The target is a DUF2147 domain-containing protein from Sphingomonas. Its binding site combines a loop bearing an aromatic side chain, neighbouring strands rich in hydrophobic residues, and a helical patch with both kinds of charge.

Target sequence: MLMPLIASTLLAAAPAQSAPDWSGVWRNGSNSVHIRASRCGEAMCGTVIWASEKAKADAAAGGTDRLVGTRIFDGFTPEEGEWVGEVYVPDLAKSFSGSIWMEGRNTLVGRGCLFGNFGCREQRWTRVADTARPKPKRRR

Starting minibinder, 63 residues: QNESRKMTKEDFLRGVEIVRREARKQGYNLSDEEIAEYAVDFWVIFSGKIPKNPKAYYYLLLQ

Co-folded model of the target and the binder:
Amino acid sequence: MLMPLIASTLLAAAPAQSAPDWSGVWRNGSNSVHIRASRCGEAMCGTVIWASEKAKADAAAGGTDRLVGTRIFDGFTPEEGEWVGEVYVPDLAKSFSGSIWMEGRNTLVGRGCLFGNFGCREQRWTRVADTARPKPKRRR
Amino acid sequence: QNESRKMTKEDFLRGVEIVRREARKQGYNLSDEEIAEYAVDFWVIFSGKIPKNPKAYYYLLLQ
């Protein structure tokens, strides 16, 4: 009766590093909408902080009367290398399931579909990297 | 009042055909109201059409 005691090496799981969140300010491709992405509890959310007059008119025509202040990205949580949550589409005044991922540090990609895999669209957002911040100047 | 951006009856009916086909392909049981709503949504998203109340088009689903 010889049972070797196998010391179970408990590999202490290093705390799983969260995927970098996408906090910051982002603009769409036409630069007609700026959103601020930030934590909302354990999730990520995105709210419109500026929009062009055309973007506001298009949203109003679709039923979104107050585009600035509208939450576009709602309740995005990490899942298998991306974030999933709800996307509010101002031009439809409706929300759909969507996913978000980053391409590098400065591109946020959102994908949503009308239902299932029908009517899918990807939209790329570019980080607004402190464009109001003065460039550093060095005096010698 | 740009006529090129307004959804026509023909646009709506084409959207209905597309939505019905895709719903059948994927096994979705959509009501006529849902089909009308998706047909409008499709054109707004993909062609920038000015949305109209889907119920204003519902009579077109009566064959």

Every structure here, and every gain or loss, is estimated by computation rather than measured. At the start, the binder's first helix and following loop gather around target F115 to F118. Its second helix lies against target L92, K94 and L114, while binder R5 and P51 reach the helical patch. Each mutant carries replacements in the binder and is made from, and compared with, the best design so far.

What happens when E22Q in the first helix joins D41Q, F42V and V44I in the second?

Result: Predicted affinity decreases sharply. Binder Q41 touches target F96 and L114 but lacks the salt bridge to K94, and V42 offers target F118 a smaller side chain. The unchanged binder I45 also loses its backbone hydrogen bond to target R121. No single replacement can be blamed.

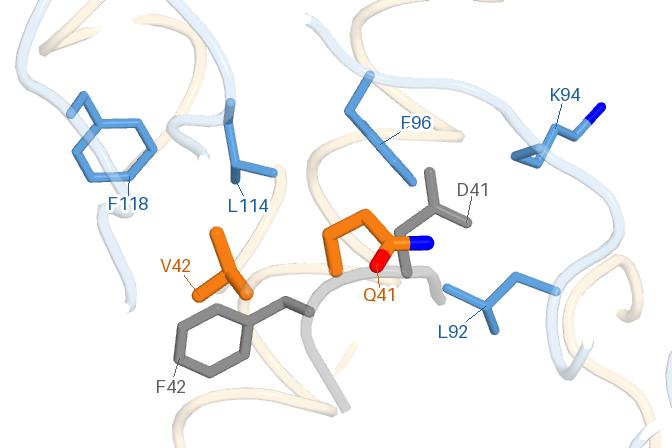
D41Q and F42V, with old side chains gray, new ones orange, and target L92, K94, F96, L114 and F118 blue. Only one of the repeated predictions is pictured each time, with dashes for its possible hydrogen bonds; some don't hold up in repeat predictions, and the text doesn't count them.

What does the loop replacement P51D do alone?

Result: It is predicted to impair binding. The proline rests against target A61, whereas aspartate finds no lasting partner, although binder I50 picks up that contact. A charge probably suits this small nonpolar surface less well, and the loop may miss proline's stiffness.

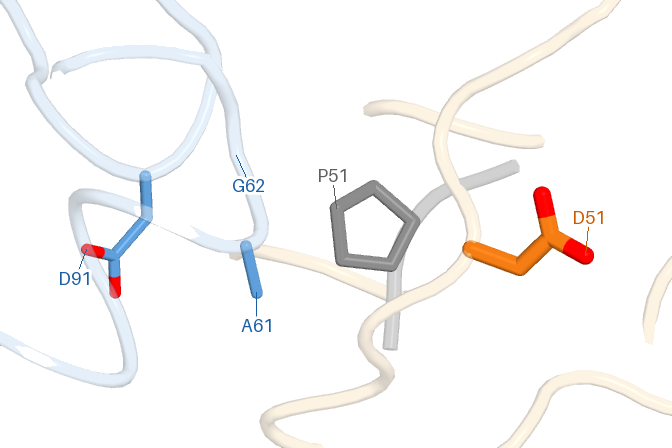
P51D beside target A61, G62 and D91.

How does R5L, near the binder's amino terminus, fare?

Result: The predicted effect is negative. Arginine forms a salt bridge with target D58 despite the nearby positive charge of target K54. Leucine makes no steady contact, and new packing elsewhere apparently fails to compensate.

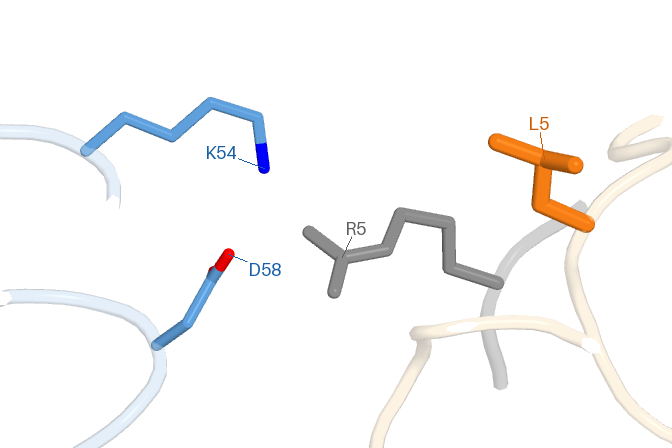
R5L with target K54 and D58.

What follows from combining E22D, L30N, E37K and F46M?

Result: This is a large predicted loss, with no reliable placement of the binder. Binder E37 originally pairs with target K94, so lysine could turn attraction into repulsion. Asparagine also puts a polar group where binder L30 meets target F115, though the individual effects cannot be separated.

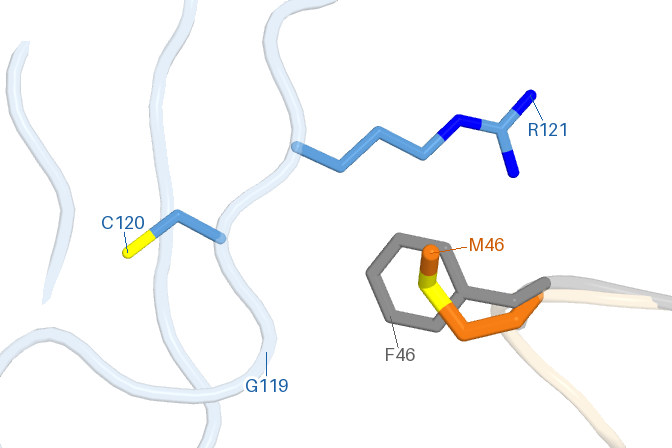
F46M, overlaid on the earlier pose, with target G119, C120 and R121.

How does the second helix take Y38D, D41P and I45T?

Result: The mutant comes out far behind in the prediction, and its bound position is uncertain. All three original residues touch target L114. Aspartate and threonine offer less hydrophobic surface than tyrosine and isoleucine, while proline, lacking a backbone amide hydrogen, may disrupt the helix.

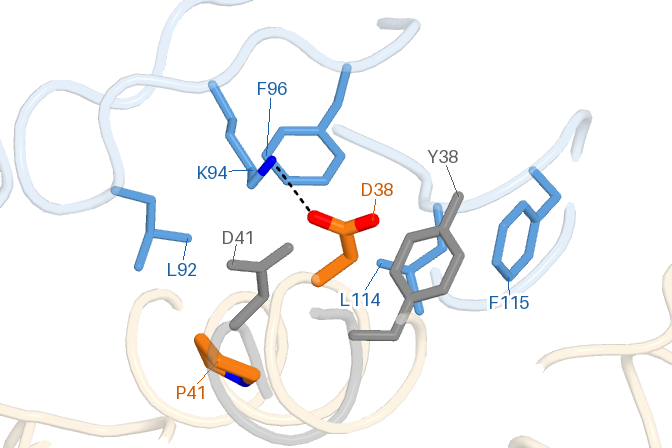
D41P and Y38D near target L92, K94, F96, L114 and F115.

What about R5H together with Y38L and I45L?

Result: Predicted affinity decreases. Histidine loses the salt bridge to target D58. Binder L38 still meets target L114 and F115, while L45 keeps target L92 but gives up L114. As with R5L, the missing charge pair may contribute, but so may the altered packing.

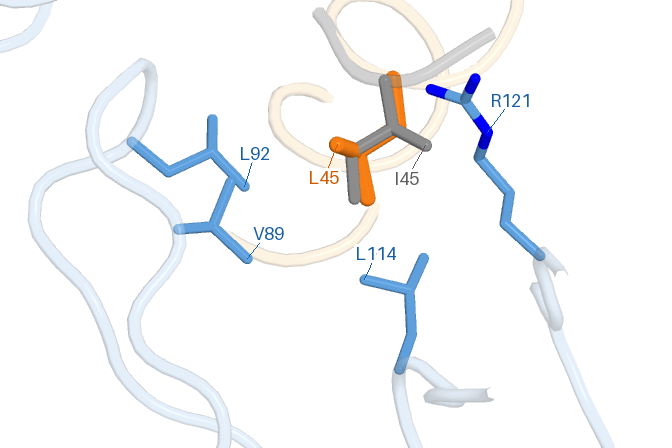
I45L among target V89, L92, L114 and R121.

Where do E22L, Q26E, L30Y and E37F take the design?

Result: They are predicted to impair binding severely, and no trustworthy complex emerges. Binder Q26 hydrogen-bonds to target N117, and glutamate lacks its donor group. Phenylalanine likewise cannot reproduce the salt bridge from binder E37 to target K94. Either loss could matter.

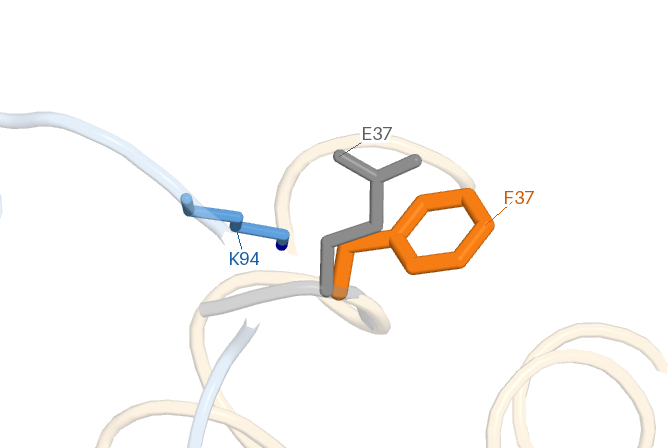
E37F, superimposed on the earlier pose, beside target K94.

What if E22Q, A23L and Y28S alter the first helix and the loop after it?

Result: The predicted effect is strongly negative, leaving the new contacts unresolved. Binder A23 and Y28 originally both lie against target F115. Leucine may crowd a space that fits alanine, while serine removes an aromatic ring covering target F115 and G116.

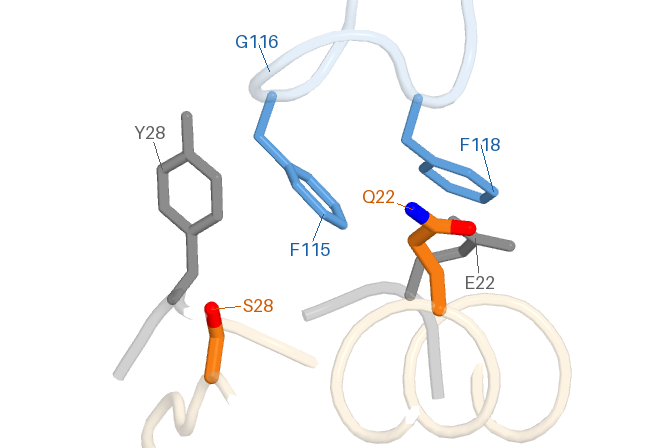
E22Q and Y28S with target F115, G116 and F118.

How do V19I, F42V and I45Y work together across the two helices?

Result: Predicted affinity falls steeply, and the binder cannot be placed with confidence. Binder V19 and F42 originally share target F118, while I45 sits against target L92 and L114. The new side chains remain largely hydrophobic, which suggests that size and shape matter too.

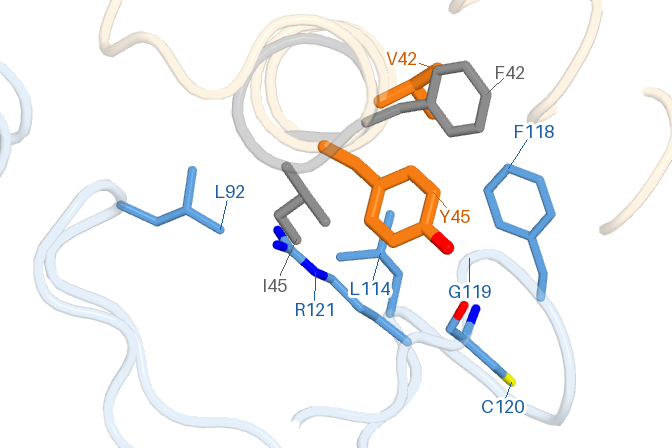
I45Y and F42V, laid onto the earlier pose, near target L92, L114, F118 and R121.

What comes of I18M, E22R and A23V, all in the first helix?

Result: The mutant comes out behind in the prediction. Binder M18 keeps target F118, and R22 gains hydrogen bonds to target N117. However, binder V23 only grazes target F115, and binder Q26 and Y28 lose their hydrogen bonds to the target loop's backbone. The new bonds may come at the expense of more useful ones.

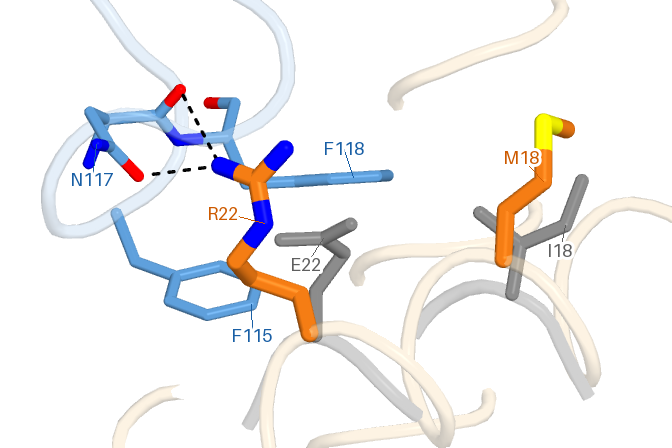
E22R and I18M beside target F115, N117 and F118.

What is the effect of V19P, E22Q, Y28F and F46L?

Result: A large predicted loss follows, without a dependable bound arrangement. Proline may distort the first helix where it meets target F115 and F118. Phenylalanine keeps the ring of binder Y28 but drops the hydroxyl that probably supplies its hydrogen bond to target G116.

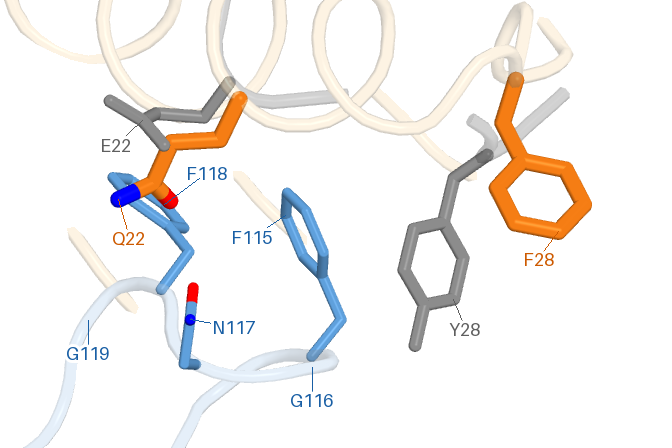
Y28F and E22Q, overlaid on the earlier pose, along target F115 to G119.

How does a mutant carrying L30D, V44A, F46D and P51F compare?

Result: It comes out far behind in the prediction, with its docking unsettled. Binder L30 and F46 originally contact target F115 and G119, respectively. Burying aspartates there would probably be costly, and alanine reduces the side chain that reaches target L92.

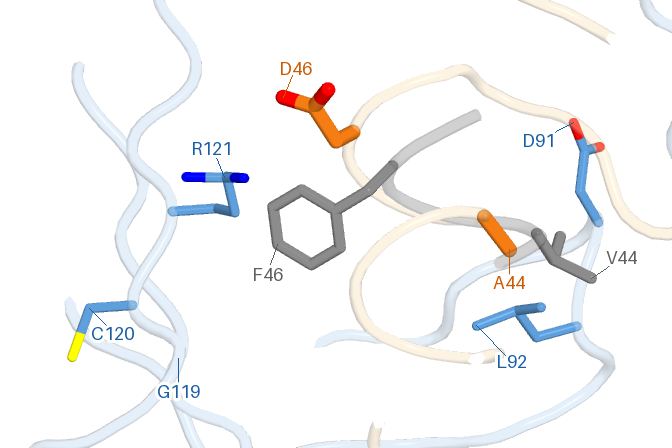
F46D and V44A with target D91, L92, G119, C120 and R121.

What do Q26L, D41P and F42Q do together?

Result: Predicted affinity decreases greatly, and the model offers no reliable contacts. Leucine cannot make the side-chain hydrogen bonds of binder Q26 to target N117, and glutamine removes a ring facing target F118. Proline again risks bending the second helix.

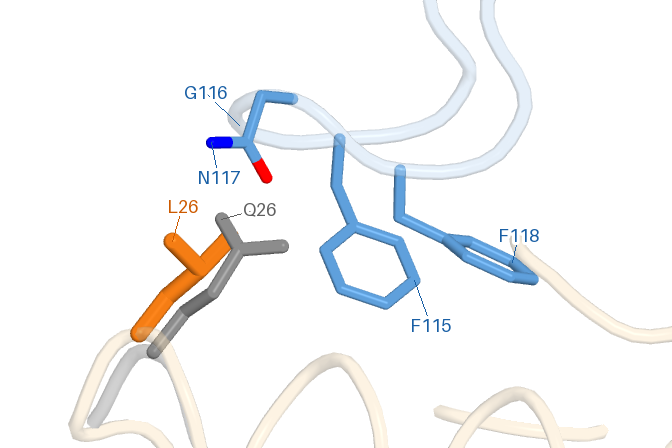
Q26L, placed on the earlier pose, with target F115 to F118.

What does V19S alone do in the first helix?

Result: It is predicted to impair binding greatly. Valine nestles against target F115 and F118, whereas serine scarcely reaches either. Because this replacement is isolated, it gives good grounds to infer that the position needs nonpolar bulk.

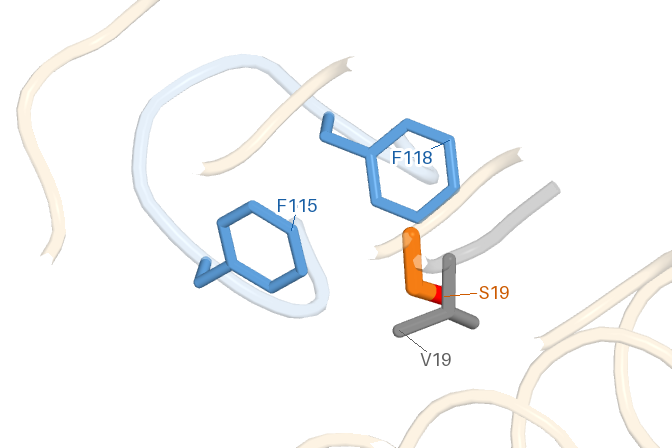
V19S beside target F115 and F118.

What does D41A alone do in the second helix?

Result: It is predicted to improve binding, and this mutant becomes the best design so far. Aspartate touches target L92 and L114 and forms a salt bridge with K94, while alanine keeps only L92. The contacts alone do not explain the gain. Alanine favors helices, and it may spare the cost of stripping water from a charge between leucines.

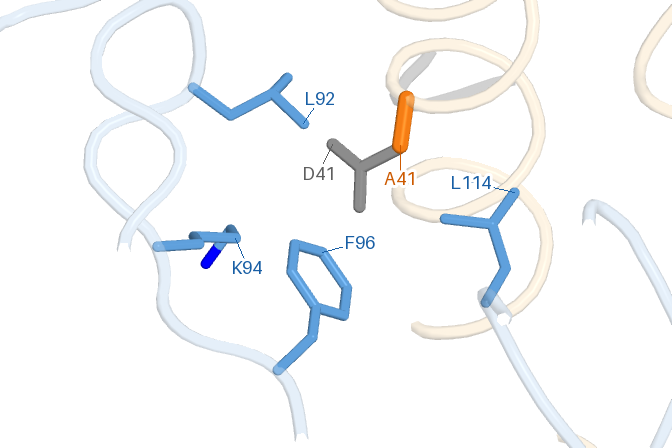
D41A among target L92, K94, F96 and L114.

With A41 carried forward, how do V19E, Y28L and V44K fare?

Result: The predicted effect is strongly negative, and no convincing binding mode appears. Charges replace the valines facing target F115 and L92, and leucine cannot supply tyrosine's hydroxyl to target G116. The outcome is consistent with V19S, though any of these replacements could contribute.

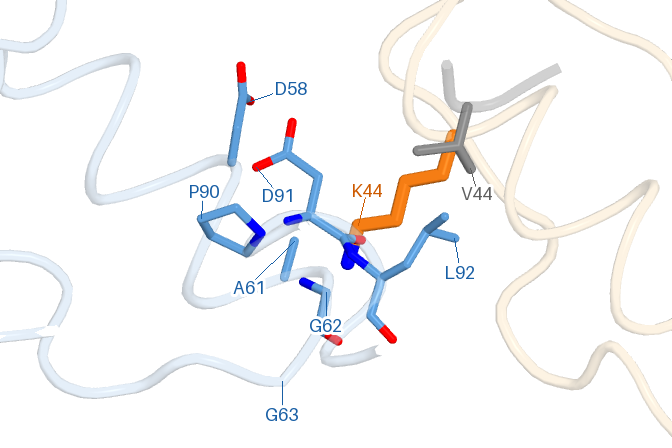
V44K, overlaid on the earlier pose, near target D58, A61, D91 and L92.

What happens with F46I, S47Q, I50K and P51V, where the second helix runs into a loop?

Result: Predicted affinity increases, and all four are carried forward. Binder I46 keeps target G119 and R121 but loses C120, and Q47, like the serine before it, has no steady contact. Binder K50 reaches target D58, close to the like charge of K54, while binder R5 loses its salt bridge to D58. Binder V51 only brushes the target where proline met G62. Lysine may be taking over arginine's role, but no mutant isolates it.

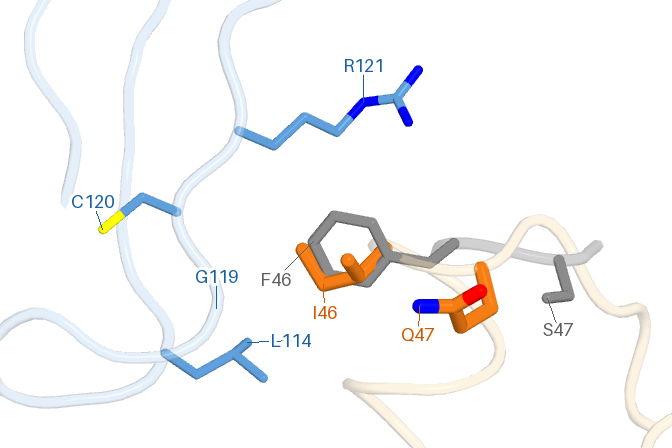
F46I and S47Q with target L114, G119, C120 and R121.

How does this design respond to L13Y, L30F and E33R?

Result: There is a predicted gain, making this the best design so far. Binder F30, in the loop, meets target F115 as leucine did, perhaps with better ring-to-ring packing. The helical positions 13 and 33 have no lasting target contact before or after, but could act through the fold. Binder I46 gains target L114 while V19 loses target F118, so the source of the gain remains uncertain.

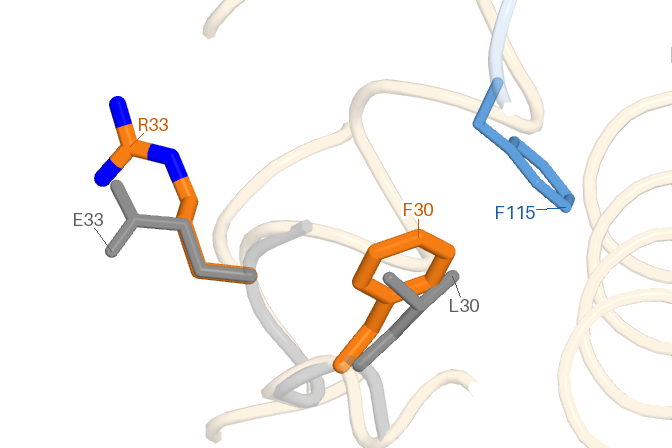
L30F and E33R with target F115.

What follows from adding E22F, Y28N, A41I and P54Y?

Result: Predicted affinity drops sharply, with no credible placement on the target. Binder A41 by now fits against target F96 and L114, and binder P54 against target G62 and L92. Larger side chains may crowd both spots, while asparagine removes the ring of binder Y28 from target F115.

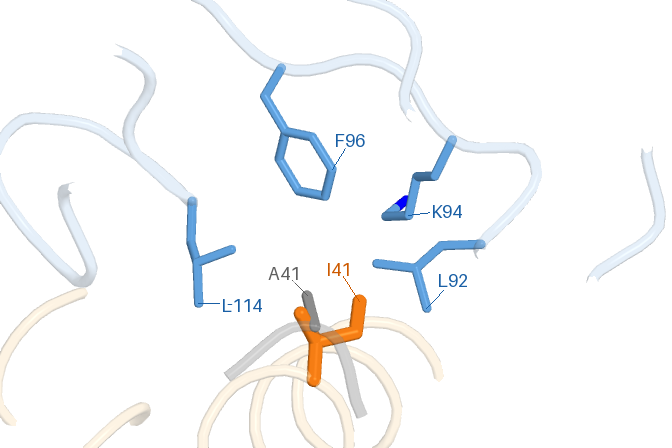
A41I among target L92, K94, F96 and L114.

The best design overall carries L13Y, L30F, E33R, D41A, F46I, S47Q, I50K and P51V. It comes out far ahead of the start in the prediction, with a confidently modelled interface.

Final sequence: QNESRKMTKEDFYRGVEIVRREARKQGYNFSDREIAEYAVAFWVIIQGKKVKNPKAYYYLLLQ

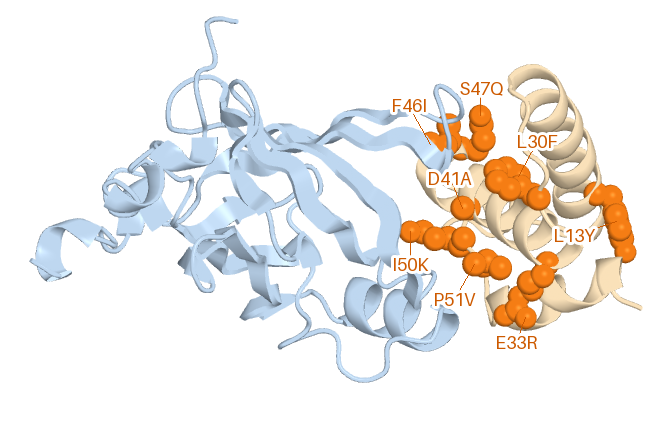
The final complex, with the target pale blue, the binder pale orange, and side chains that differ from the start as orange spheres.

What, then, does this target want from a binder? The predictions favor a close-fitting, mostly hydrophobic cradle for target F115 and F118, built from binder I18, V19, E22, A23, Y28, F30, Y38 and F42. The clearest evidence is for a nonpolar side chain at position 19. At the rim, the favored designs keep the hydrogen bonds from binder Q26 and Y28 to target N117 and G116.

Along the second helix, the predictions favor alanine over aspartate at position 41, facing target F96 and L114. Aliphatic side chains at binder positions 44 to 46 cover target V89, L92, F96 and L114, with a backbone hydrogen bond from I45 to target R121. Charges sit toward the edges, where binder E37 pairs with target K94 and binder K50 with target D58. Nearby, binder K52, N53 and P54 lie along target A61 and G62.

The predictions disfavor serine at binder position 19, aspartate at 51, and leaving target D58 without a positive partner. They also suggest avoiding prolines within the first two helices, charges on the hydrophobic face, and extra bulk at positions 23 and 41, though these cautions rest on mutants with several replacements at once.